Our target is an ArsR family transcriptional regulator from Bacteroidota: MELLEVIKSLSNETRLNILKWLKDPYAHFPKEELSEEALELGVCVSDIAKKAGMSVPTVSDYLKTMAVANILIATRRGQWTYYKRNEQLLQELAMHIKNVL

We start from this antibody Fv: VH: EVQLVQSGAEVKKPGSSVKVSCKASGGNFRKSVVSWVRQAPGQGLEWMGGYFIKRKKKNYAQKFQGRVTITADESTSTAYMELSSLRSEDTAVYYCARDDGIKVIFGQTEDSPEIYWGQGTLVTVSS VL: DIQMTQSPSSLSASVGDRVTITCRASQSDDDDLNWYQQKPGKAPKLLIYDTSSLQSGVPSRFSGSGSGTDFTLTISSLQPEDFATYYCQQDMHDEMTFGQGTKLEIK

Backbone model:
């Protein structure tokens, strides 16, 4: 875990909000935009952008920042890119904060 | 091995519609993304739209929004593209392309691409 | 919206020449760029994926490189069967985007 890069990536209100939304997609995204398998790949960039009220390129840059820091897992299917939380890394961060910091 | 076979060439009048089929043999049709790409004579490749069948996610190029509809029949593993209100500039070869691959970005992937193309369908629009 | 600009638009070369074709993307730094070859009357054929990975069955004289927004396809020793049109391509922002193409002709 690259701790400083993870913390830098989380130091943005929009990126924190995205992380919260991806924790419970059914609470934050229209059900018509999600399949029952939404947690398999996560949420696509355009749906996240719609929720944020921002352009796709802007949200794509935010998501890439978090994925480079390994906070999100990005999966491509054709022209669609889906993002979900890296729960293993987030659990490691929580344990590191509790036990080391 | 995945093979894509498209329906035959068509001659259409302006103002009509065309529906081109793309039947797949092999692979997992439901988990694929199907795209339609056209090429006018002497011109480059132009993406028209795509459909991620499992997620029921569609996107159309702005140029074709309102005129193009992409559908799929899972029972026959066949994708369709319908273009309405045809004009002479819609004369082109129409290709289906199918992406069966999954790629994890910012990580190592060991999977080769699984991208397949149909043979193309010539649609001629003339009065 | 992603725009992809290829250089040159056309190119004349002889068998045995080293050929380089470039592609500039208006937005991209994830190294996920593909190269296609297309011969008249045929569907596009994938040559290079993920910027530099050679597709199965493609001769080793083809290579790809680049990063960020600048990408290159190289043919180290041109063969008669390599005269075709070449396209760069990227999947991004729910779209499949092609460059305008580079036509490679025999001199």
């Amino acid at each position: 875990m690259e701790l400083l890069e993870v913390i830098k990536s989380l130091s943005n209100e929009t990126r924190l909000n995205i992380l919260k939304w991806l924790k419970d997609p059914y609470a934050h995204f229209p059900k018509e935009e999600l399949s029952e398998e939404a947690l398999e790949l996560g949420v696509c960039v355009s749906d996240i952008a719609k929720k944020a009220g921002m352009s796709v390129p802007t949200v794509s840059d935010y998501l890439k920042t978090m994925a480079v820091a390994n906070i999100l897992i990005a999966t491509r299917r054709g022209q669609w890119t889906y993002y979900k939380r890296n729960e293993q890394l987030l659990q490691e961060l929580a344990m590191h904060i509790k036990n080391v910091l | 091995e995945v093979q894509l076979v498209q329906s035959g060439a068509e001659v259409k009048k302006p103002g009509s519609s065309v529906k081109v089929s793309c039947k797949a043999s092999g692979g997992n049709f439901r988990k694929s993304v199907v795209s339609w790409v056209r090429q006018a004579p002497g011109q480059g490749l132009e993406w028209m739209g795509g459909y991620f069948i499992k997620r029921k996610k569609k996107n159309y190029a702005q140029k074709f929004q309102g005129r193009v509809t992409i559908t799929a029949d899972e029972s026959t593993s066949t994708a369709y593209m319908e273009l309405s209100s045809l004009r002479s500039e819609d004369t082109a070869v129409y290709y289906c392309a199918r992406d069966d691959g999954i790629k994890v970005i910012f990580g190592q992937t060991e999977d080769s691409p699984e991208i397949y193309w149909g043979q193309g369908t010539l649609v001629t629009v003339s009065s | 919206d992603i725009q992809m600009t290829q250089s040159p638009s056309s190119l004349s070369a002889s068998v045995g020449d080293r050929v380089t074709i470039t592609c500039r993307a208006s937005q991209s730094d994830d190294d996920d760029l593909n190269w296609y070859q297309q011969k008249p009357g045929k569907a596009p054929k994938l040559l290079i994926y993920d910027t530099s990975s050679l597709q199965s069955g493609v001769p080793s004289r083809f290579s790809g490189s680049g990063s960020g927004t600048d990408f290159t396809l190289t043919i180290s020793s041109l063969q008669p069967e390599d005269f075709a049109t070449y396209y760069c391509q990227q999947d991004m922002h729910d779209e499949m985007t092609f460059g305008q193409g580079t036509k490679l002709e025999i001199k």

Every structure and outcome I describe is a computed prediction, and none has been confirmed by experiment.

The first design carries H:I102E, where H: and L: mark the binder's heavy and light chains, target residues have no prefix, and numbering is sequential along each chain. Owing to this substitution, the modelled complex strengthens. The isoleucine, in CDR-H3, simply rests against R77. Glutamate keeps that contact, reaches T75 as well, and forms a salt bridge with R77. Elsewhere, H:F106 comes to lie against A74, and H:K57 loses its salt bridge to E33. The likely reason for the gain is that an acid can answer the charge of an arginine, which a hydrocarbon cannot. This design becomes the parent, by which I mean the best so far and the one we build on.

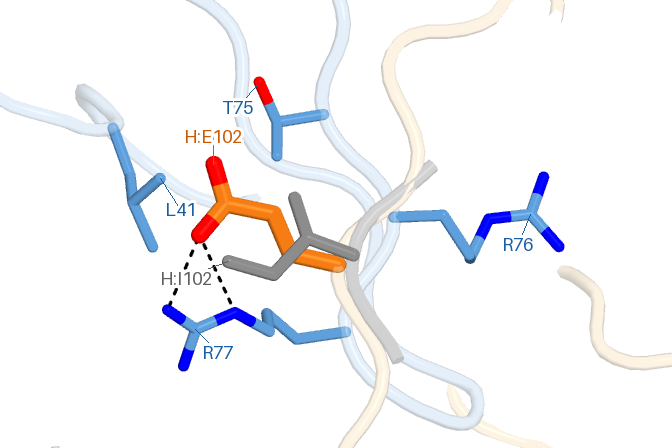
Here is H:I102E, with the old side chain in gray, the new one in orange, and target residues L41, T75, R76 and R77 in blue. Only one of the repeated predictions is pictured each time, with dashes for its possible hydrogen bonds; the text goes by what most predictions agree on, which may be fewer bonds.

Over in CDR-L3, L:D91H probably makes no difference to predicted binding. The aspartate lies against G78 and Q79, and its backbone makes a hydrogen bond to R76. Histidine touches the same residues but gives up that bond. Nearby, L:D94 trades its backbone pairing with Q79 for a hydrogen bond to the backbone of S46. These changes may roughly cancel, and we keep the parent.

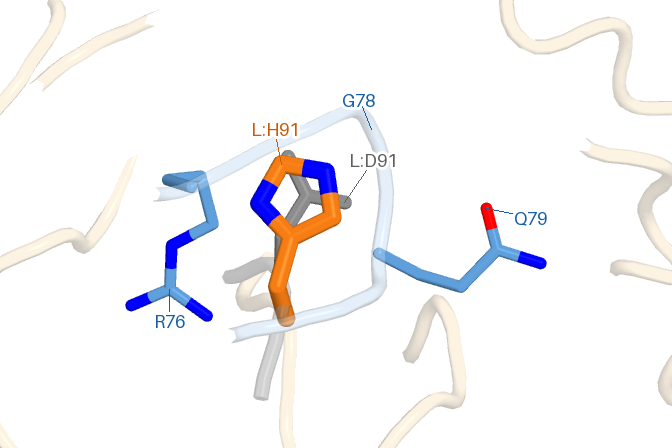
L:D91H is shown beside target residues R76, G78 and Q79.

Now take L:D30H, in CDR-L1. With the parent as reference, predicted affinity for the target is maintained. The aspartate forms a salt bridge with K64, whereas histidine only grazes K64, R76 and Y83. You might expect a penalty for losing a charge pair, but salt bridges open to water often contribute little, and that may be the case here. The aspartate stays.

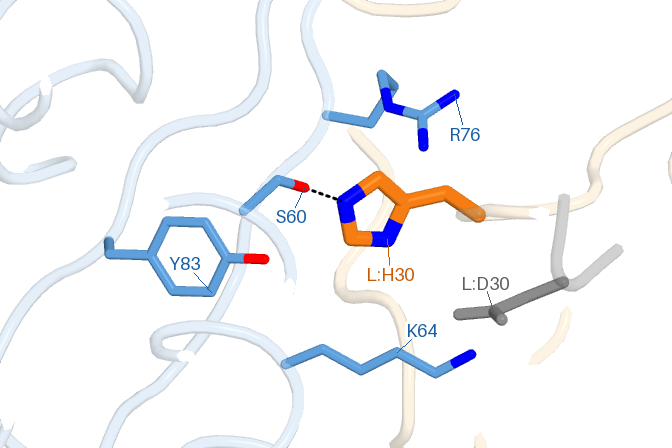
L:D30H appears with target residues S60, K64, R76 and Y83, with the old binder laid onto the new pose.

With H:K58D, in CDR-H2, the modelled grip on the target neither tightens nor loosens. Lysine and aspartate alike make only glancing contact with W80, so the reversed charge seems to have little to act on. A backbone hydrogen bond appears from L:D29 to K64, without evident benefit. We leave this substitution behind.

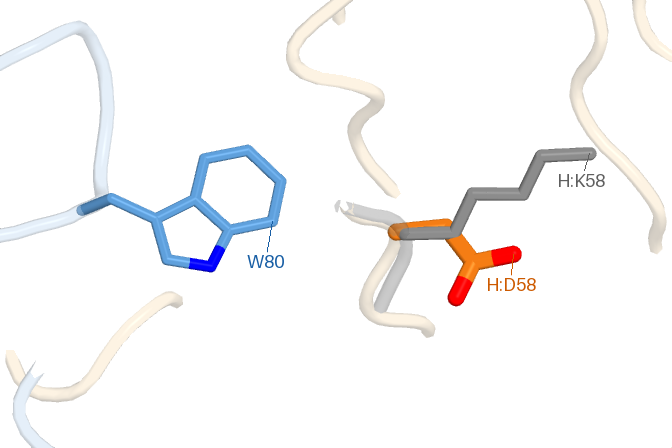
H:K58D is drawn next to target residue W80.

The next design changes neighbours in CDR-H3, with H:I105L and H:F106Y. All told, this variant is predicted to bind the target more strongly than the parent. Leucine does what isoleucine does, pairing its backbone with that of A74 and nestling against A74 and R76. Tyrosine keeps the ring's contacts with K64, A67 and A74, and adds V68. A slightly different fit on this largely nonpolar patch, where a target helix meets a strand, could explain the gain. Since the substitutions arrive together, we cannot credit either alone, and both go into the new parent.

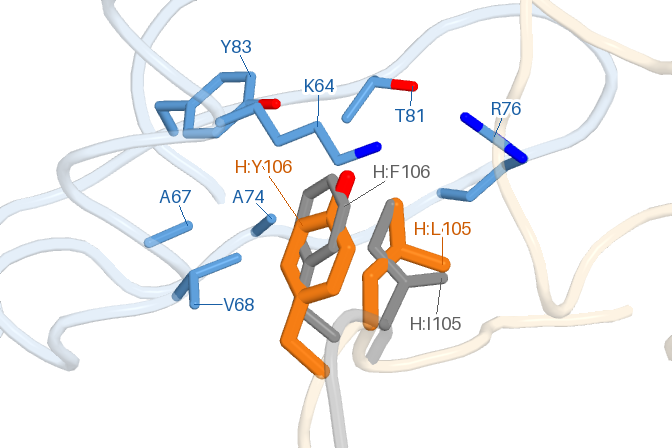
H:I105L and H:F106Y are shown among target residues K64, A67, V68, A74 and R76.

Back in CDR-H2, a variant with H:F52L and H:R55A is set against that parent, and its computed binding is indistinguishable. Leucine still meets R77, W80 and Y82, as phenylalanine does. Alanine gives up the arginine's hydrogen bonds to the backbone of A38 and G42, along with its close fit against A38, L41 and Y82, and just brushes S35 and Y82.

Around them, H:K57 gains a hydrogen bond to the E33 backbone, and H:N59 settles against W80. On the other side of the ledger, H:R30 loses its salt bridge to E37, and H:K31 loses its backbone hydrogen bond to R77 while bringing its positive charge near that arginine. A tie like this could mean that both substitutions are neutral or that they offset each other. The parent stands.

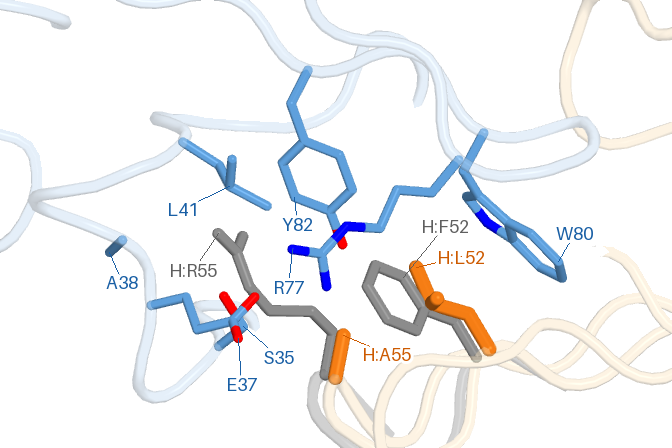
H:F52L and H:R55A appear with target residues S35, A38, L41, R77, W80 and Y82.

What about H:R55A by itself? Owing to this substitution, the complex is predicted to strengthen. Again the arginine's hydrogen bonds and packing disappear, leaving faint contact with S35, A38 and Y82. This time the neighbouring H:K54 gains a hydrogen bond from its backbone to S35 and another to the backbone of E37, although it also approaches the like charge of R77. My inference is that removing a bulky side chain lets the loop settle more comfortably. The comparison also suggests that H:F52L cancels this benefit in the previous design. We carry H:R55A forward and keep H:F52.

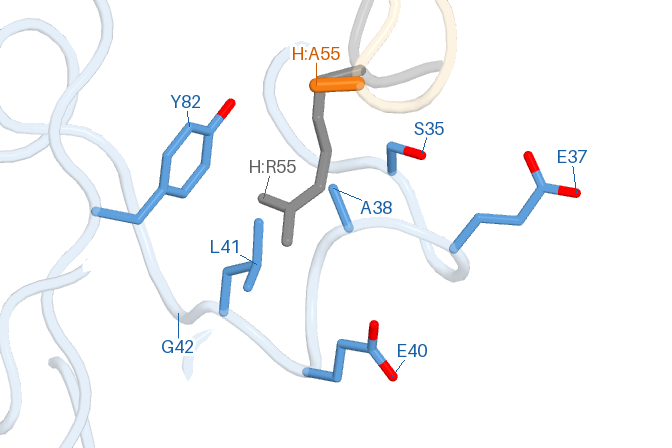
H:R55A is shown with target residues S35, E37, A38, L41, G42 and Y82.

Returning to CDR-L1, L:D30E probably leaves binding unchanged, according to the prediction. The aspartate pairs with K64, while the longer glutamate forms its salt bridge with R76. One basic partner replaces another, which fits the idea that the link to K64 is dispensable. The parent is retained.

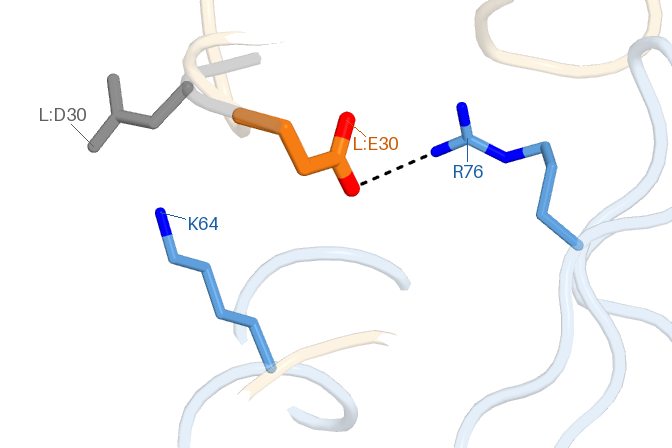
L:D30E is drawn with target residues K64 and R76.

Following H:F52T, in CDR-H2, predicted affinity decreases sharply relative to the parent. The phenylalanine ring sits among L41, R77, W80 and Y82, and the small, polar threonine keeps only W80. The surroundings shift too. H:K54 loses its hydrogen bonds to S35 and E37, H:R30 loses its salt bridge to E37, and H:E102 ends up near the like charge of E40. A new contact between H:K57 and C44 evidently does not compensate. Taken with the milder cost we infer for leucine, this suggests that the site needs a large hydrophobic group, preferably a ring. Phenylalanine stays.

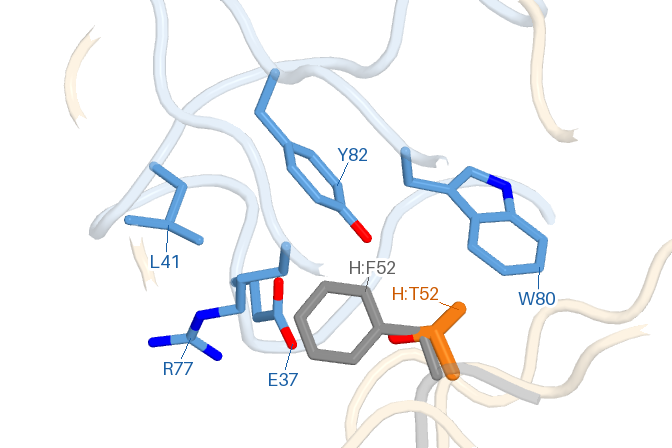
H:F52T is shown amid target residues E37, L41, R77, W80 and Y82.

Next we combine H:R30H, in CDR-H1, with H:K58M, in CDR-H2. The predicted grip of this variant is neither tighter nor looser than the parent's. Histidine replaces the arginine's salt bridge to E37 with a hydrogen bond, so that acid still has a polar partner, which may be enough. Methionine, like lysine, hardly reaches W80. Neither substitution is kept.

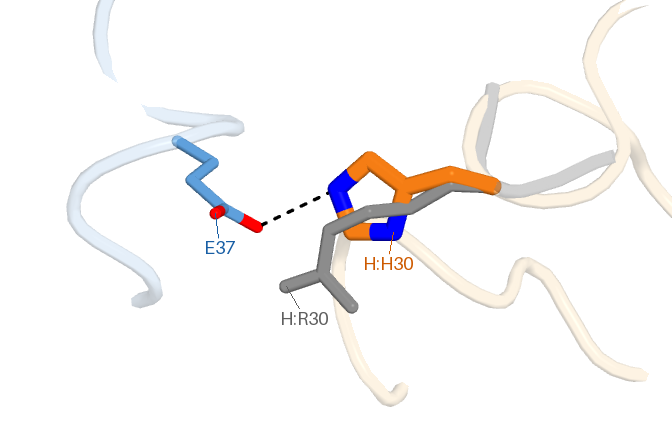
H:R30H appears beside target residue E37.

Then comes H:Y51F, also in CDR-H2. All told, this variant is expected to bind the target no differently. Either ring has only marginal contact with W80, so removing the hydroxyl apparently takes nothing from the interface. Notice that a residue can sit right next to a sensitive position, H:F52, and have little to do with the target itself. We continue with the same parent.

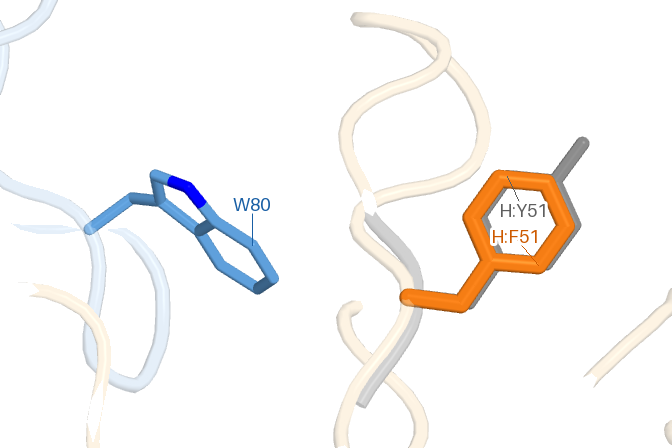
H:Y51F is drawn with target residue W80.

A design pairing H:Y106F with L:D30R is set against the parent, and its modelled binding proves indistinguishable. In CDR-H3, phenylalanine covers K64, A67, V68 and A74 just as tyrosine does. In CDR-L1, arginine loses the salt bridge to K64 and finds no lasting partner on the target. The simplest reading is that neither the tyrosine hydroxyl nor that salt bridge matters much, though opposing effects could be hidden in the pair. The parent is unchanged.

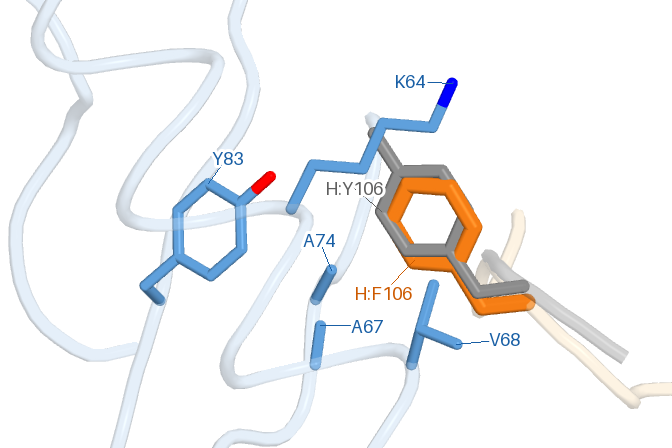
H:Y106F is shown with target residues K64, A67, V68, A74 and Y83.

Now consider H:K54L, in CDR-H2, together with L:D91N, in CDR-L3. Owing to this pair, the computed complex strengthens. Leucine keeps the backbone hydrogen bond to S35 and lies against both E37 and A38. It gives up the lysine's salt bridge to E40 and hydrogen bond to the E37 backbone, but it also removes a positive charge from beside R77. Asparagine reproduces the aspartate's contacts, with a backbone hydrogen bond to R76 and packing against G78 and Q79.

Relief of repulsion may help on the heavy chain, and a neutral amide may be easier to bury than an acid on the light chain. No design separates these possibilities. Both substitutions enter the parent.

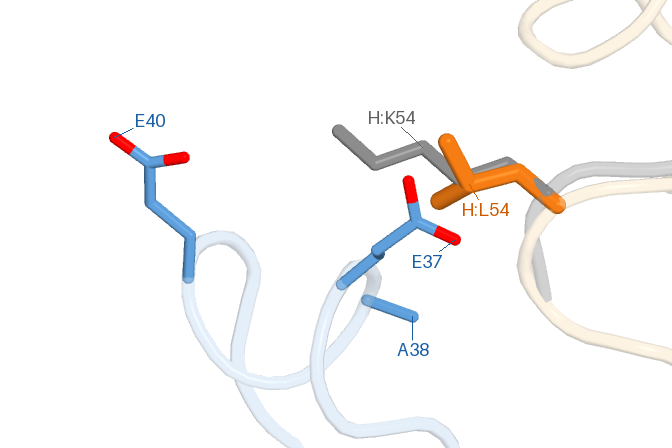
H:K54L appears with target residues E37, A38 and E40.

In CDR-H3, H:V104I probably has no effect on predicted binding. Valine only skims I73, A74 and T75, while the larger isoleucine makes firmer contact with I73 and T75. The added packing brings no clear gain, and the contacts do not tell us why. We keep valine.

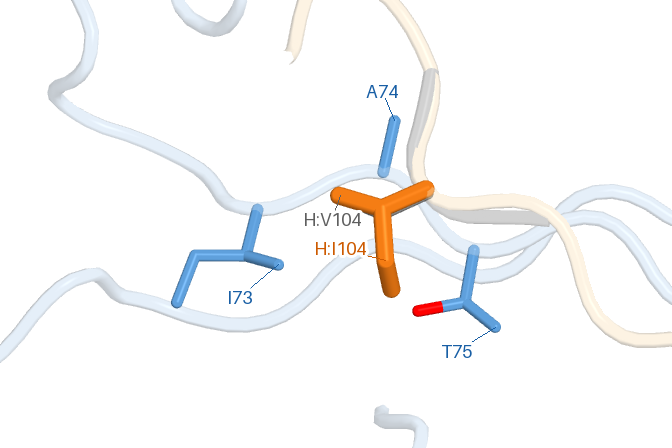
H:V104I is drawn alongside target residues I73, A74 and T75.

With H:A55R, arginine returns to CDR-H2. Predicted affinity, with the parent as reference, decreases. The arginine recovers its hydrogen bonds to the backbone of A38 and G42 and its fit against A38, L41 and Y82. In addition, H:K31 gains a salt bridge to E37, and H:K56 bonds to the E33 backbone and leans on L34. However, H:L54 loses its backbone hydrogen bond to S35, and H:K57 loses its bond to the E33 backbone. So whether H:54 is lysine or leucine, its bond to S35 is present with the alanine and absent with the arginine in these direct comparisons. That supports the inference that arginine makes its own contacts at the expense of the loop's seating. Alanine stays.

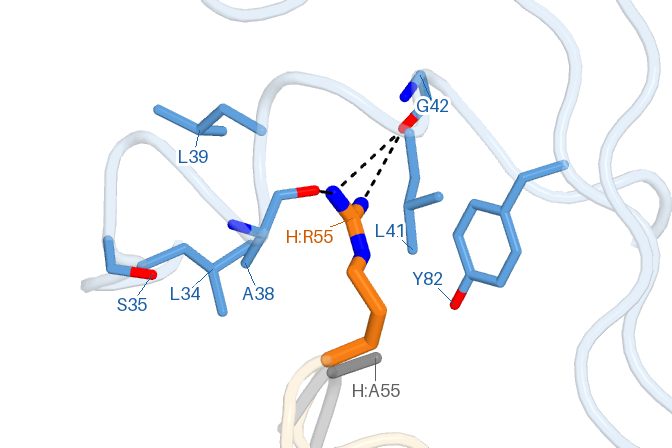
H:A55R is shown with target residues L34, S35, A38, L41, G42 and Y82.

The best design overall therefore carries H:K54L, H:R55A, H:I102E, H:I105L, H:F106Y and L:D91N. It is predicted to bind far better than our starting Fv, and its interface is modelled with confidence.

Here is its sequence: VH: EVQLVQSGAEVKKPGSSVKVSCKASGGNFRKSVVSWVRQAPGQGLEWMGGYFILAKKKNYAQKFQGRVTITADESTSTAYMELSSLRSEDTAVYYCARDDGEKVLYGQTEDSPEIYWGQGTLVTVSS VL: DIQMTQSPSSLSASVGDRVTITCRASQSDDDDLNWYQQKPGKAPKLLIYDTSSLQSGVPSRFSGSGSGTDFTLTISSLQPEDFATYYCQQNMHDEMTFGQGTKLEIK

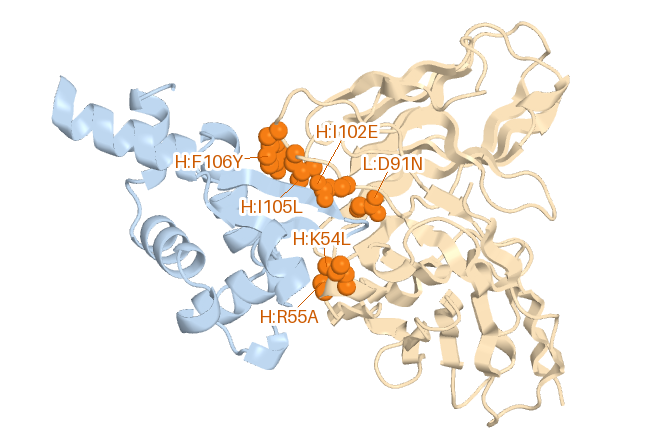
The whole final complex has the target in pale blue, the binder in pale orange, and the side chains that differ from the start as orange spheres.

So what does this target want from a binder? The predictions favor one that closes around the stretch from A74 to Y82. They favor an aromatic ring at H:52, set among L41, R77, W80 and Y82, and an acid at H:102 to meet R77. H:K103 and H:L105 pair their backbones with the target strand, while a ring at H:106, apparently either tyrosine or phenylalanine, covers the neighbouring helix. From the light chain, L:D29 and L:D32 pair with R76, and L:D94 engages S46, Q79 and W80, although no design tests those positions.

The predictions also favor a small side chain at H:55 and, taken together, leucine at H:54 and asparagine at L:91. They are largely indifferent to the substitutions tried at H:30, H:51, H:58, H:104 and L:30. What they argue against is a small polar residue at H:52, and an arginine at H:55, however attractive its own contacts look.